The starting design is an antibody Fv that sits across helices of the bacterial protein YunG.

Target sequence: MISSSEENIKEFQNILYKCWSINSSSKWTSNNPANGQCGVTSLVVNDFFGGDILKTKTLEGWHYYNRIEDNRFDFTDSQFLEKPMYLDILSNREEAFSDTNTEQYEYLRSRIKEYYSNM

Starting design: VH: QVQLVQSGAEVKKPGSSVKVSCKASGGTYDDPTVSWVRQAPGQGLEYLGEVFPEYGIKNYNKKFKGRVTITADKSTSTAYMELSSLRSEDTAVYYCARVDFPEDPGLEAKTYWGQGTMVTVSS VL: DVVMTQSPLSLPVTLGQPASISCRSSQSVQFNDGDTLLNWFQQRPGQSPRRLIYKASNRASGVPDRFSGSGSGTDFTLKISRVEAEDVGVYYCMQSLQAPATFGQGTKLEIK

Here is the predicted structure of the unmutated complex.
Amino acid sequence: MISSSEENIKEFQNILYKCWSINSSSKWTSNNPANGQCGVTSLVVNDFFGGDILKTKTLEGWHYYNRIEDNRFDFTDSQFLEKPMYLDILSNREEAFSDTNTEQYEYLRSRIKEYYSNM
Amino acid sequence: QVQLVQSGAEVKKPGSSVKVSCKASGGTYDDPTVSWVRQAPGQGLEYLGEVFPEYGIKNYNKKFKGRVTITADKSTSTAYMELSSLRSEDTAVYYCARVDFPEDPGLEAKTYWGQGTMVTVSS
Amino acid sequence: DVVMTQSPLSLPVTLGQPASISCRSSQSVQFNDGDTLLNWFQQRPGQSPRRLIYKASNRASGVPDRFSGSGSGTDFTLKISRVEAEDVGVYYCMQSLQAPATFGQGTKLEIK
């Protein structure tokens, strides 16, 4: 698993921008690539970094994000005009997976692994 | 096939800067990543950083943060690496490498290397 | 940074004989599904590096089948089943999972 160092977090965020597409979320656009990506992204972050999946409530439903080595990370916060109110409620992979599907999850995970494999 | 052609060798004084170019021609994929790696004489390879030209997004090795600037010009298909505050230990061959990632992850990514640029830093 | 340690650093080999190069990482470079983000590069004299192996065991396009990679976790091996003259050069392992990407010191393969 990857440590949550500043360098690792920044690199992973940049890889996410490259790898997000309509195939990881039906809400994706080139102007808002993180849109609708929170469930799928929280799962893939959990795969690479470990830690916990967290959730908070927004007007549009549950928002999923991560806690890694006791710090909060929301890799999809760029989808929002204003930061959500982070309640840091403990969630799990099953709940995060309800926000996505196997095809979207495997697509995003595979693209990120391909980037790391050919770096 | 993509070909990467780097700018010519340079001799520099300590404290100055160098900017190496890497121009791509050809290719079958549109979404490249361009990385920079160096190799001091008789030594191994060292990663400097990369740029994702489509988004202007950059990642740097923290060892070089503050001294290295990596940029890209999409209109000329050229990437640049600038290293400032040069020291004698920066004497090395500098390579660019381009990876073309297909949108479909089932397709193979392709990697291309430039020919290298010797940068000599001497008093 | 993840330290990649190769052995041997110098490897004289008789033409036609097998060669084996070891690489050890200071941290696991294994993804949680068992896939390993470990690369092998070849640099022939006077040339740019070339990727041989990715994900520990997958040959890159155009790489002869006499090259093979194996290993997981922190211990990896590159094997050449029968060394040919064009295999002379320096071989590097590299991990890309933990930023920054880091290379081993290199193993110089030469014909005795």

Numbering is sequential along each chain, not by an antibody scheme. The heavy chain covers target N14, K18 and Y115, while the light chain reaches the target's two ends, F48 and the basic pair R109 and K113. All structures and binding effects here are computed from models, not measured.

## Variant 1: light-chain L37F

Light-chain L37, in CDR-L1, rests against target Y116 and S117. For L37F, predicted binding is higher, and this becomes the baseline. The ring keeps both contacts and adds target K113, probably covering more of the helix than leucine can.

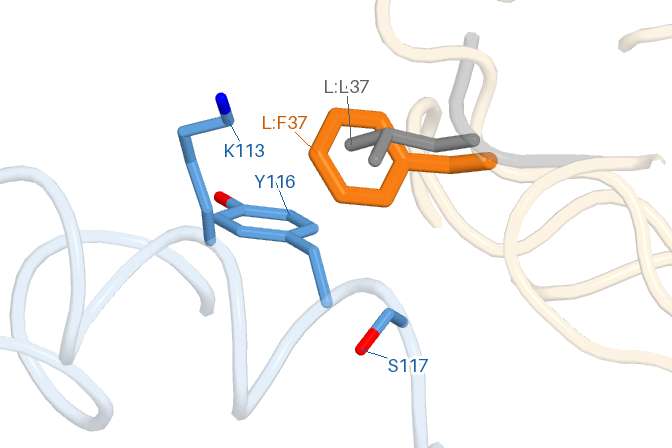
Light-chain L37F beside target K113, Y116 and S117, with the old side chain gray, the new one orange and target residues blue. Here and below, any dashes link polar atoms that lie close in one sampled model; the description keeps to bonds found in a majority of the models.

## Variant 2: light-chain P100Y

Light-chain P100, in CDR-L3, only grazes target E7. Predicted affinity following P100Y decreases, so the baseline stays. Tyrosine makes fuller contact with E7, but that may not repay the loss of proline's hold on the loop shape.

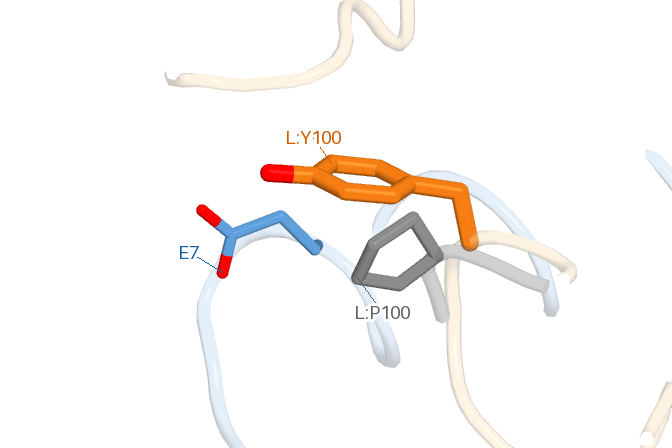
Light-chain P100Y beside target E7.

## Variant 3: light-chain L97Y/P100K

In CDR-L3, light-chain L97 lies against target I2, F48 and Y116, while light-chain P100 skims target E7. L97Y/P100K sends predicted binding far below the baseline. The tyrosine touches only target M1 and I2, and the lysine finds no steady partner. Lost hydrophobic packing, the missing proline or both could be responsible.

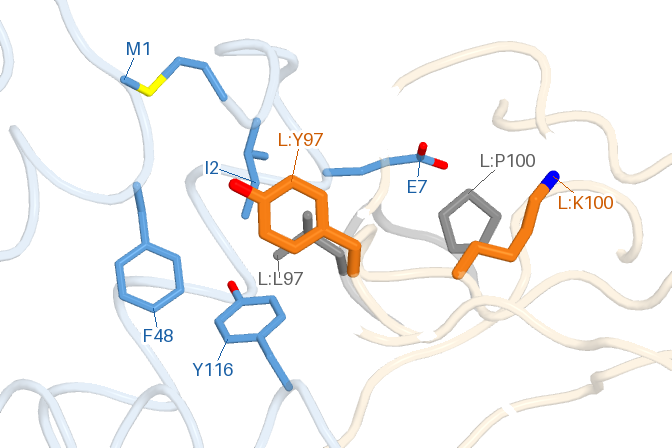
Light-chain L97Y/P100K with target M1, I2, E7, F48 and Y116.

## Variant 4: light-chain F31K/D33E

In CDR-L1, light-chain F31 touches target D47, F48 and K113, and light-chain D33 forms salt bridges with target R109 and K113. For F31K/D33E, predicted binding is much lower. The model cannot place this variant reliably, so its contacts are unknown. Lysine may be unwelcome near the basic pair, or the longer acid may fit poorly.

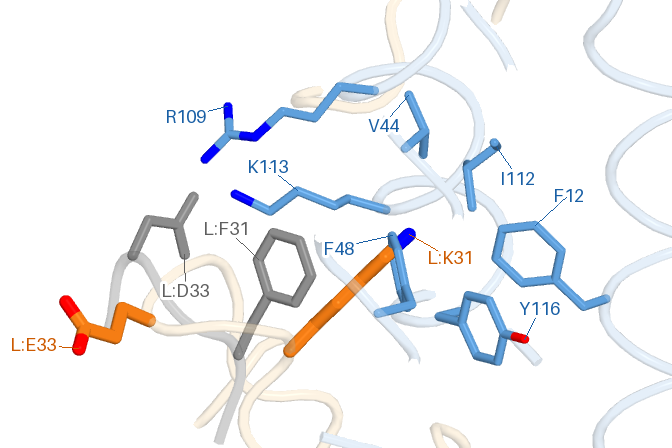
Light-chain F31K/D33E laid onto the baseline's pose, near target F48, R109, K113 and Y116.

## Variant 5: heavy-chain A109I

Heavy-chain A109, in CDR-H3, touches target N118. Modelled affinity increases following A109I, which joins the baseline. Isoleucine reaches both target E114 and N118, suggesting that it fills space alanine leaves open along the helix.

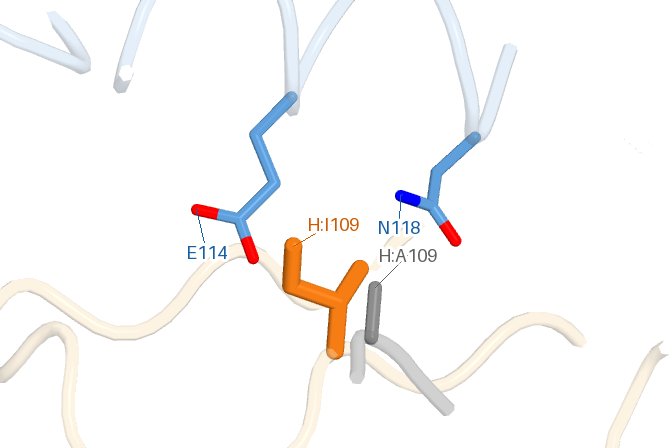
Heavy-chain A109I beside target E114 and N118.

## Variant 6: heavy-chain E50K

Heavy-chain E50, in CDR-H2, sits close to a like charge, target E11. With E50K, predicted binding is sharply down against the baseline, and no dependable pose emerges. Charge pairing alone would suggest the opposite, so the known contacts do not explain this result.

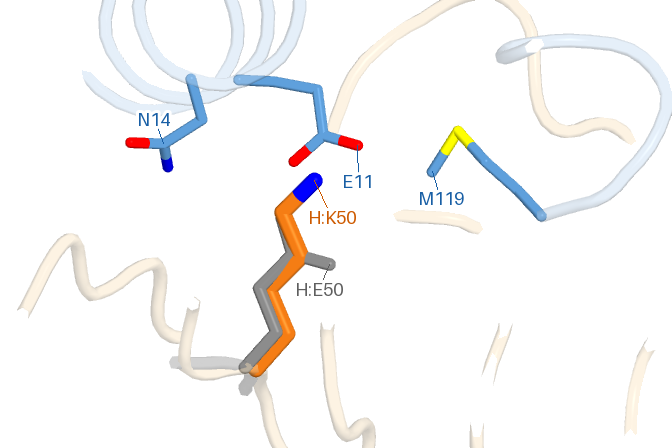
Heavy-chain E50K laid onto the baseline's pose, with target E11, N14 and M119.

## Variant 7: heavy-chain K58A/light-chain F31L

Heavy-chain K58, in CDR-H2, brushes target K10, and light-chain F31 contacts target D47, F48 and K113. For this pair, predicted binding is higher, and both substitutions are carried forward. The alanine's backbone hydrogen-bonds to target N14, the leucine keeps only target F48, and heavy-chain E50 gains packing and a hydrogen bond with target Y115. Removing a positive charge near target K10 may help, but neither substitution is tested alone.

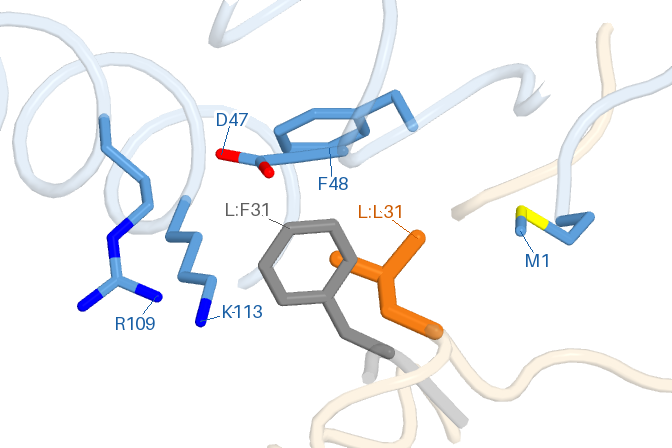
Light-chain F31L with target M1, D47, F48, R109 and K113.

## Variant 8: heavy-chain N59D/light-chain D33F

Heavy-chain N59, in CDR-H2, touches target E11 and hydrogen-bonds to target N14, while light-chain D33 pairs with target R109 and K113. Following N59D/D33F, predicted affinity decreases steeply. The new aspartate keeps its position's contacts and adds a salt bridge to target K10, but the phenylalanine has no lasting partner. Losing the light-chain salt bridges is the likelier cause, though an acid beside target E11 could also hurt.

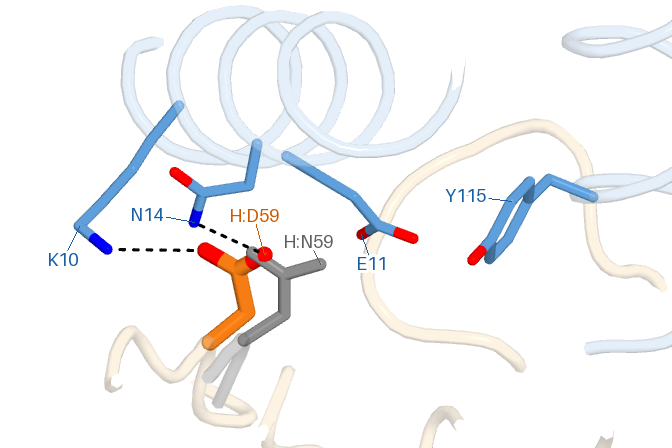
Heavy-chain N59D with target K10, E11, N14 and Y115.

## Variant 9: heavy-chain E50A/light-chain S96D

Heavy-chain E50 hydrogen-bonds to target Y115. Light-chain S96, in CDR-L3, bonds to the backbone of target Y116 and touches target M119. E50A/S96D takes predicted binding far below the baseline, with no trustworthy pose to inspect. Alanine cannot make glutamate's hydrogen bond and aspartate cannot replace serine as a donor, so either could contribute.

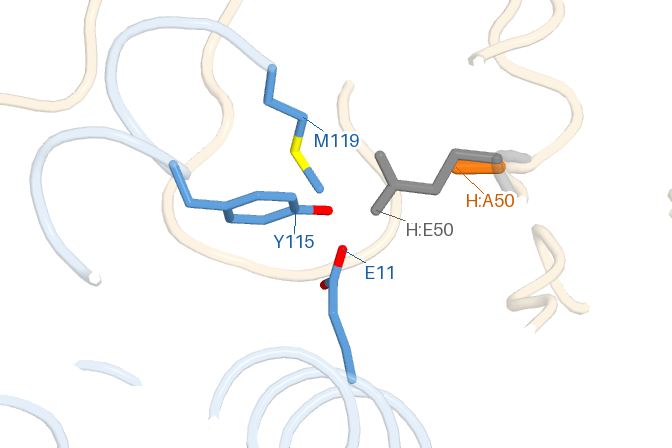
Heavy-chain E50A laid onto the baseline's pose, with target E11, Y115 and M119.

## Variant 10: heavy-chain I109P

Heavy-chain I109 lies against target E114 and N118. For I109P, predicted binding is steady, and the baseline keeps isoleucine. Proline holds both contacts, suggesting that a nonpolar side chain somewhat larger than alanine is enough.

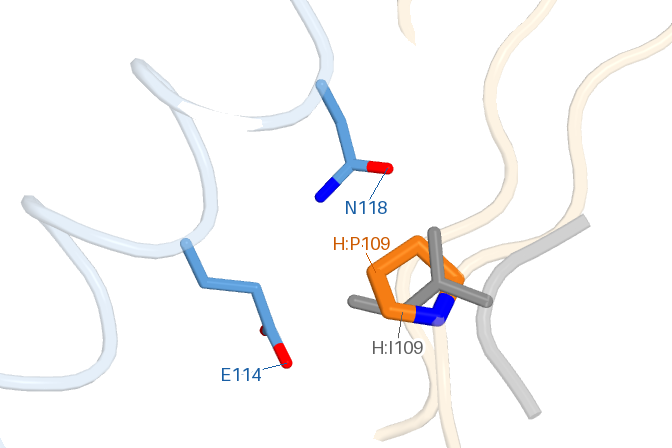
Heavy-chain I109P beside target E114 and N118.

## Variant 11: heavy-chain F52I/light-chain Q98N

Heavy-chain F52, in CDR-H2, covers target N14, I15, K18 and Y115. Light-chain Q98, in CDR-L3, hydrogen-bonds to target N8 and the backbone of target M1 and S3. Predicted affinity is maintained following F52I/Q98N, and the baseline stays. Isoleucine retains only target N14 and K18, while asparagine scarcely reaches the target. Contacts gained elsewhere may compensate, but the local losses do not explain an even result.

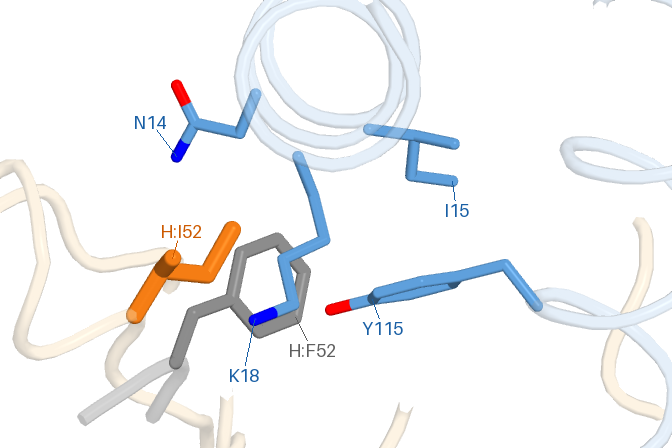
Heavy-chain F52I with target N14, I15, K18 and Y115.

## Variant 12: heavy-chain A58V/light-chain A99Y

Heavy-chain A58 bonds through its backbone to target N14. Light-chain A99, in CDR-L3, touches target E7, N8 and E11, with a backbone bond to N8. A58V/A99Y leaves predicted binding flat and is not kept. Valine's backbone bonds to target K10 instead, and tyrosine repeats alanine's contacts. Reliance on backbone bonds may explain the tolerance.

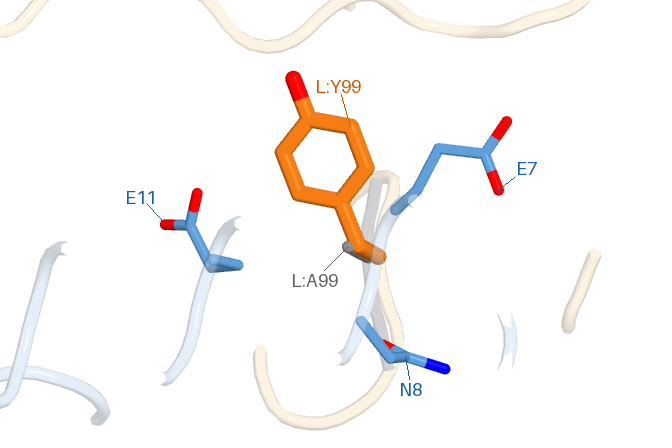
Light-chain A99Y beside target E7, N8 and E11.

## Variant 13: heavy-chain D31F/F52Y

Heavy-chain D31, in CDR-H1, holds target K18 by a salt bridge and a backbone hydrogen bond, and heavy-chain F52 meets target N14, I15, K18 and Y115. For D31F/F52Y, predicted binding is lower. The backbone bond survives, but the salt bridge goes, and tyrosine loses target I15 and Y115. Variant 11 sheds those same two contacts at no net cost, which points tentatively to the salt bridge.

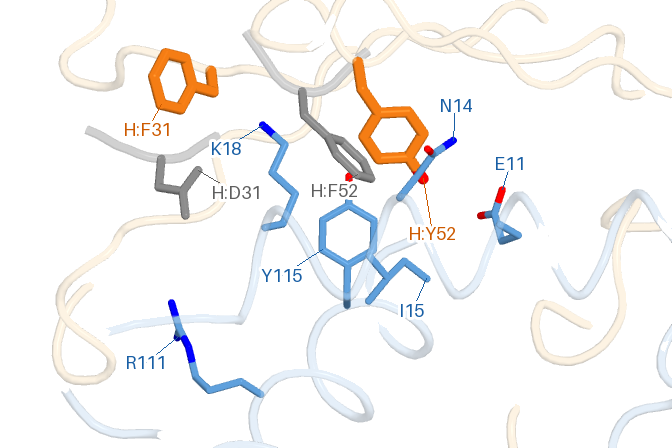
Heavy-chain D31F/F52Y with target N14, I15, K18 and Y115.

## Variant 14: light-chain N32V

Light-chain N32, in CDR-L1, rests on target M1 in the baseline. Computed affinity is maintained following N32V, which is not adopted. Valine also touches M1, so this contact seems not to need an amide.

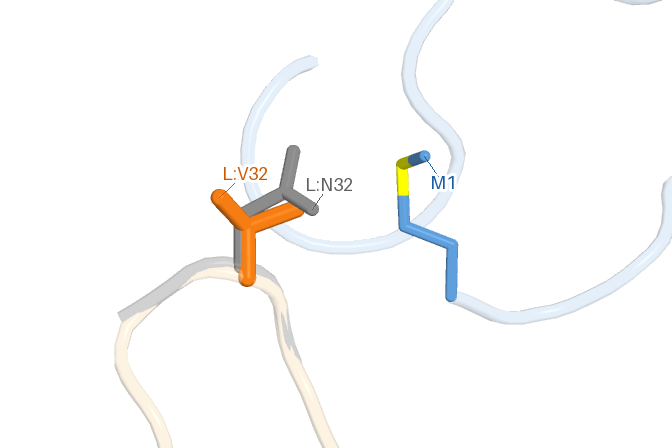
Light-chain N32V beside target M1.

## Variant 15: light-chain N32Y

The same asparagine beside target M1 now becomes tyrosine. With N32Y, predicted binding is flat, and the baseline stands. The ring meets target D47 and its residue hydrogen-bonds to target R109, while light-chain D33 loses its salt bridge to that arginine. Gain and loss may cancel.

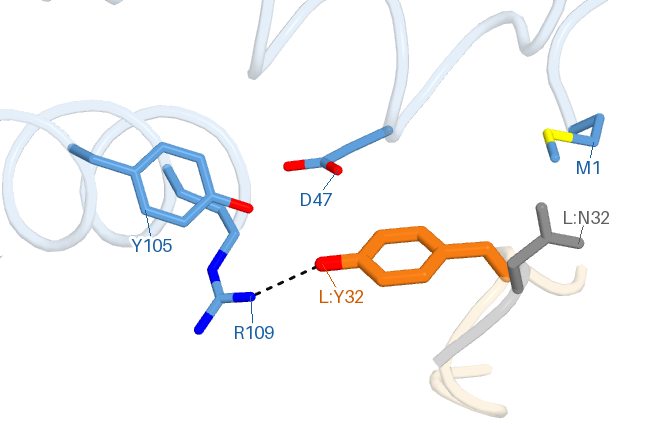
Light-chain N32Y with target M1, D47, Y105 and R109.

## Variant 16: heavy-chain P102G

Heavy-chain P102, in CDR-H3, makes only glancing contact with target R111. For P102G, predicted binding is steady, so proline stays. The loop gains backbone hydrogen bonds to target R111 and E114, perhaps offset by glycine's flexibility and by contacts lost elsewhere.

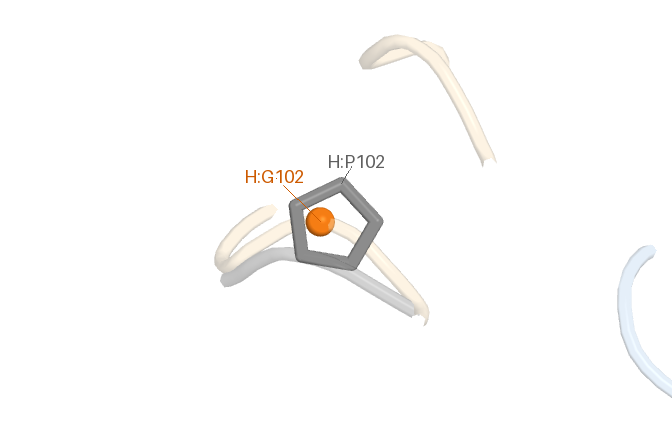
Heavy-chain P102G, with no target residue close enough to be drawn.

## The resulting design and what YunG wants

The best design is variant 7, carrying heavy-chain K58A/A109I and light-chain F31L/L37F. It is predicted to bind far better than the start, with a confidently modelled interface.

Final design: VH: QVQLVQSGAEVKKPGSSVKVSCKASGGTYDDPTVSWVRQAPGQGLEYLGEVFPEYGIANYNKKFKGRVTITADKSTSTAYMELSSLRSEDTAVYYCARVDFPEDPGLEIKTYWGQGTMVTVSS VL: DVVMTQSPLSLPVTLGQPASISCRSSQSVQLNDGDTFLNWFQQRPGQSPRRLIYKASNRASGVPDRFSGSGSGTDFTLKISRVEAEDVGVYYCMQSLQAPATFGQGTKLEIK

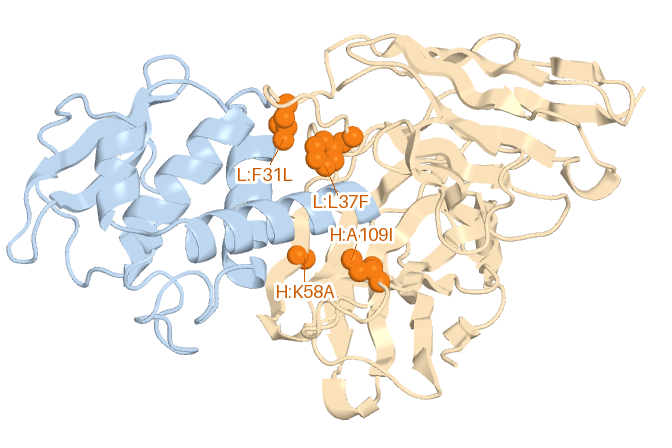
The whole final complex, with the target pale blue, the binder pale orange and side chains that differ from the start as orange spheres.

The predictions favor acids facing the target's basic residues: light-chain D33 and D35 at the patch formed by target R109 and K113, and heavy-chain D31 at target K18. Along the target's last helix they favor nonpolar bulk, with phenylalanine at light-chain 37 and isoleucine or proline at heavy-chain 109. Heavy-chain F101 also packs broadly there, though it, like light-chain D35, is never varied. Alanine at heavy-chain 58 and leucine at light-chain 31 are favored as a pair, while light-chain 32 accepts quite different side chains.

The predictions argue against lysine at heavy-chain 50, despite the nearby target acid, and against replacing light-chain P100. Paired substitutions also caution against disturbing light-chain S96 and L97, adding positive charge near target R109 and K113, or trading a salt-bridging aspartate for an aromatic ring.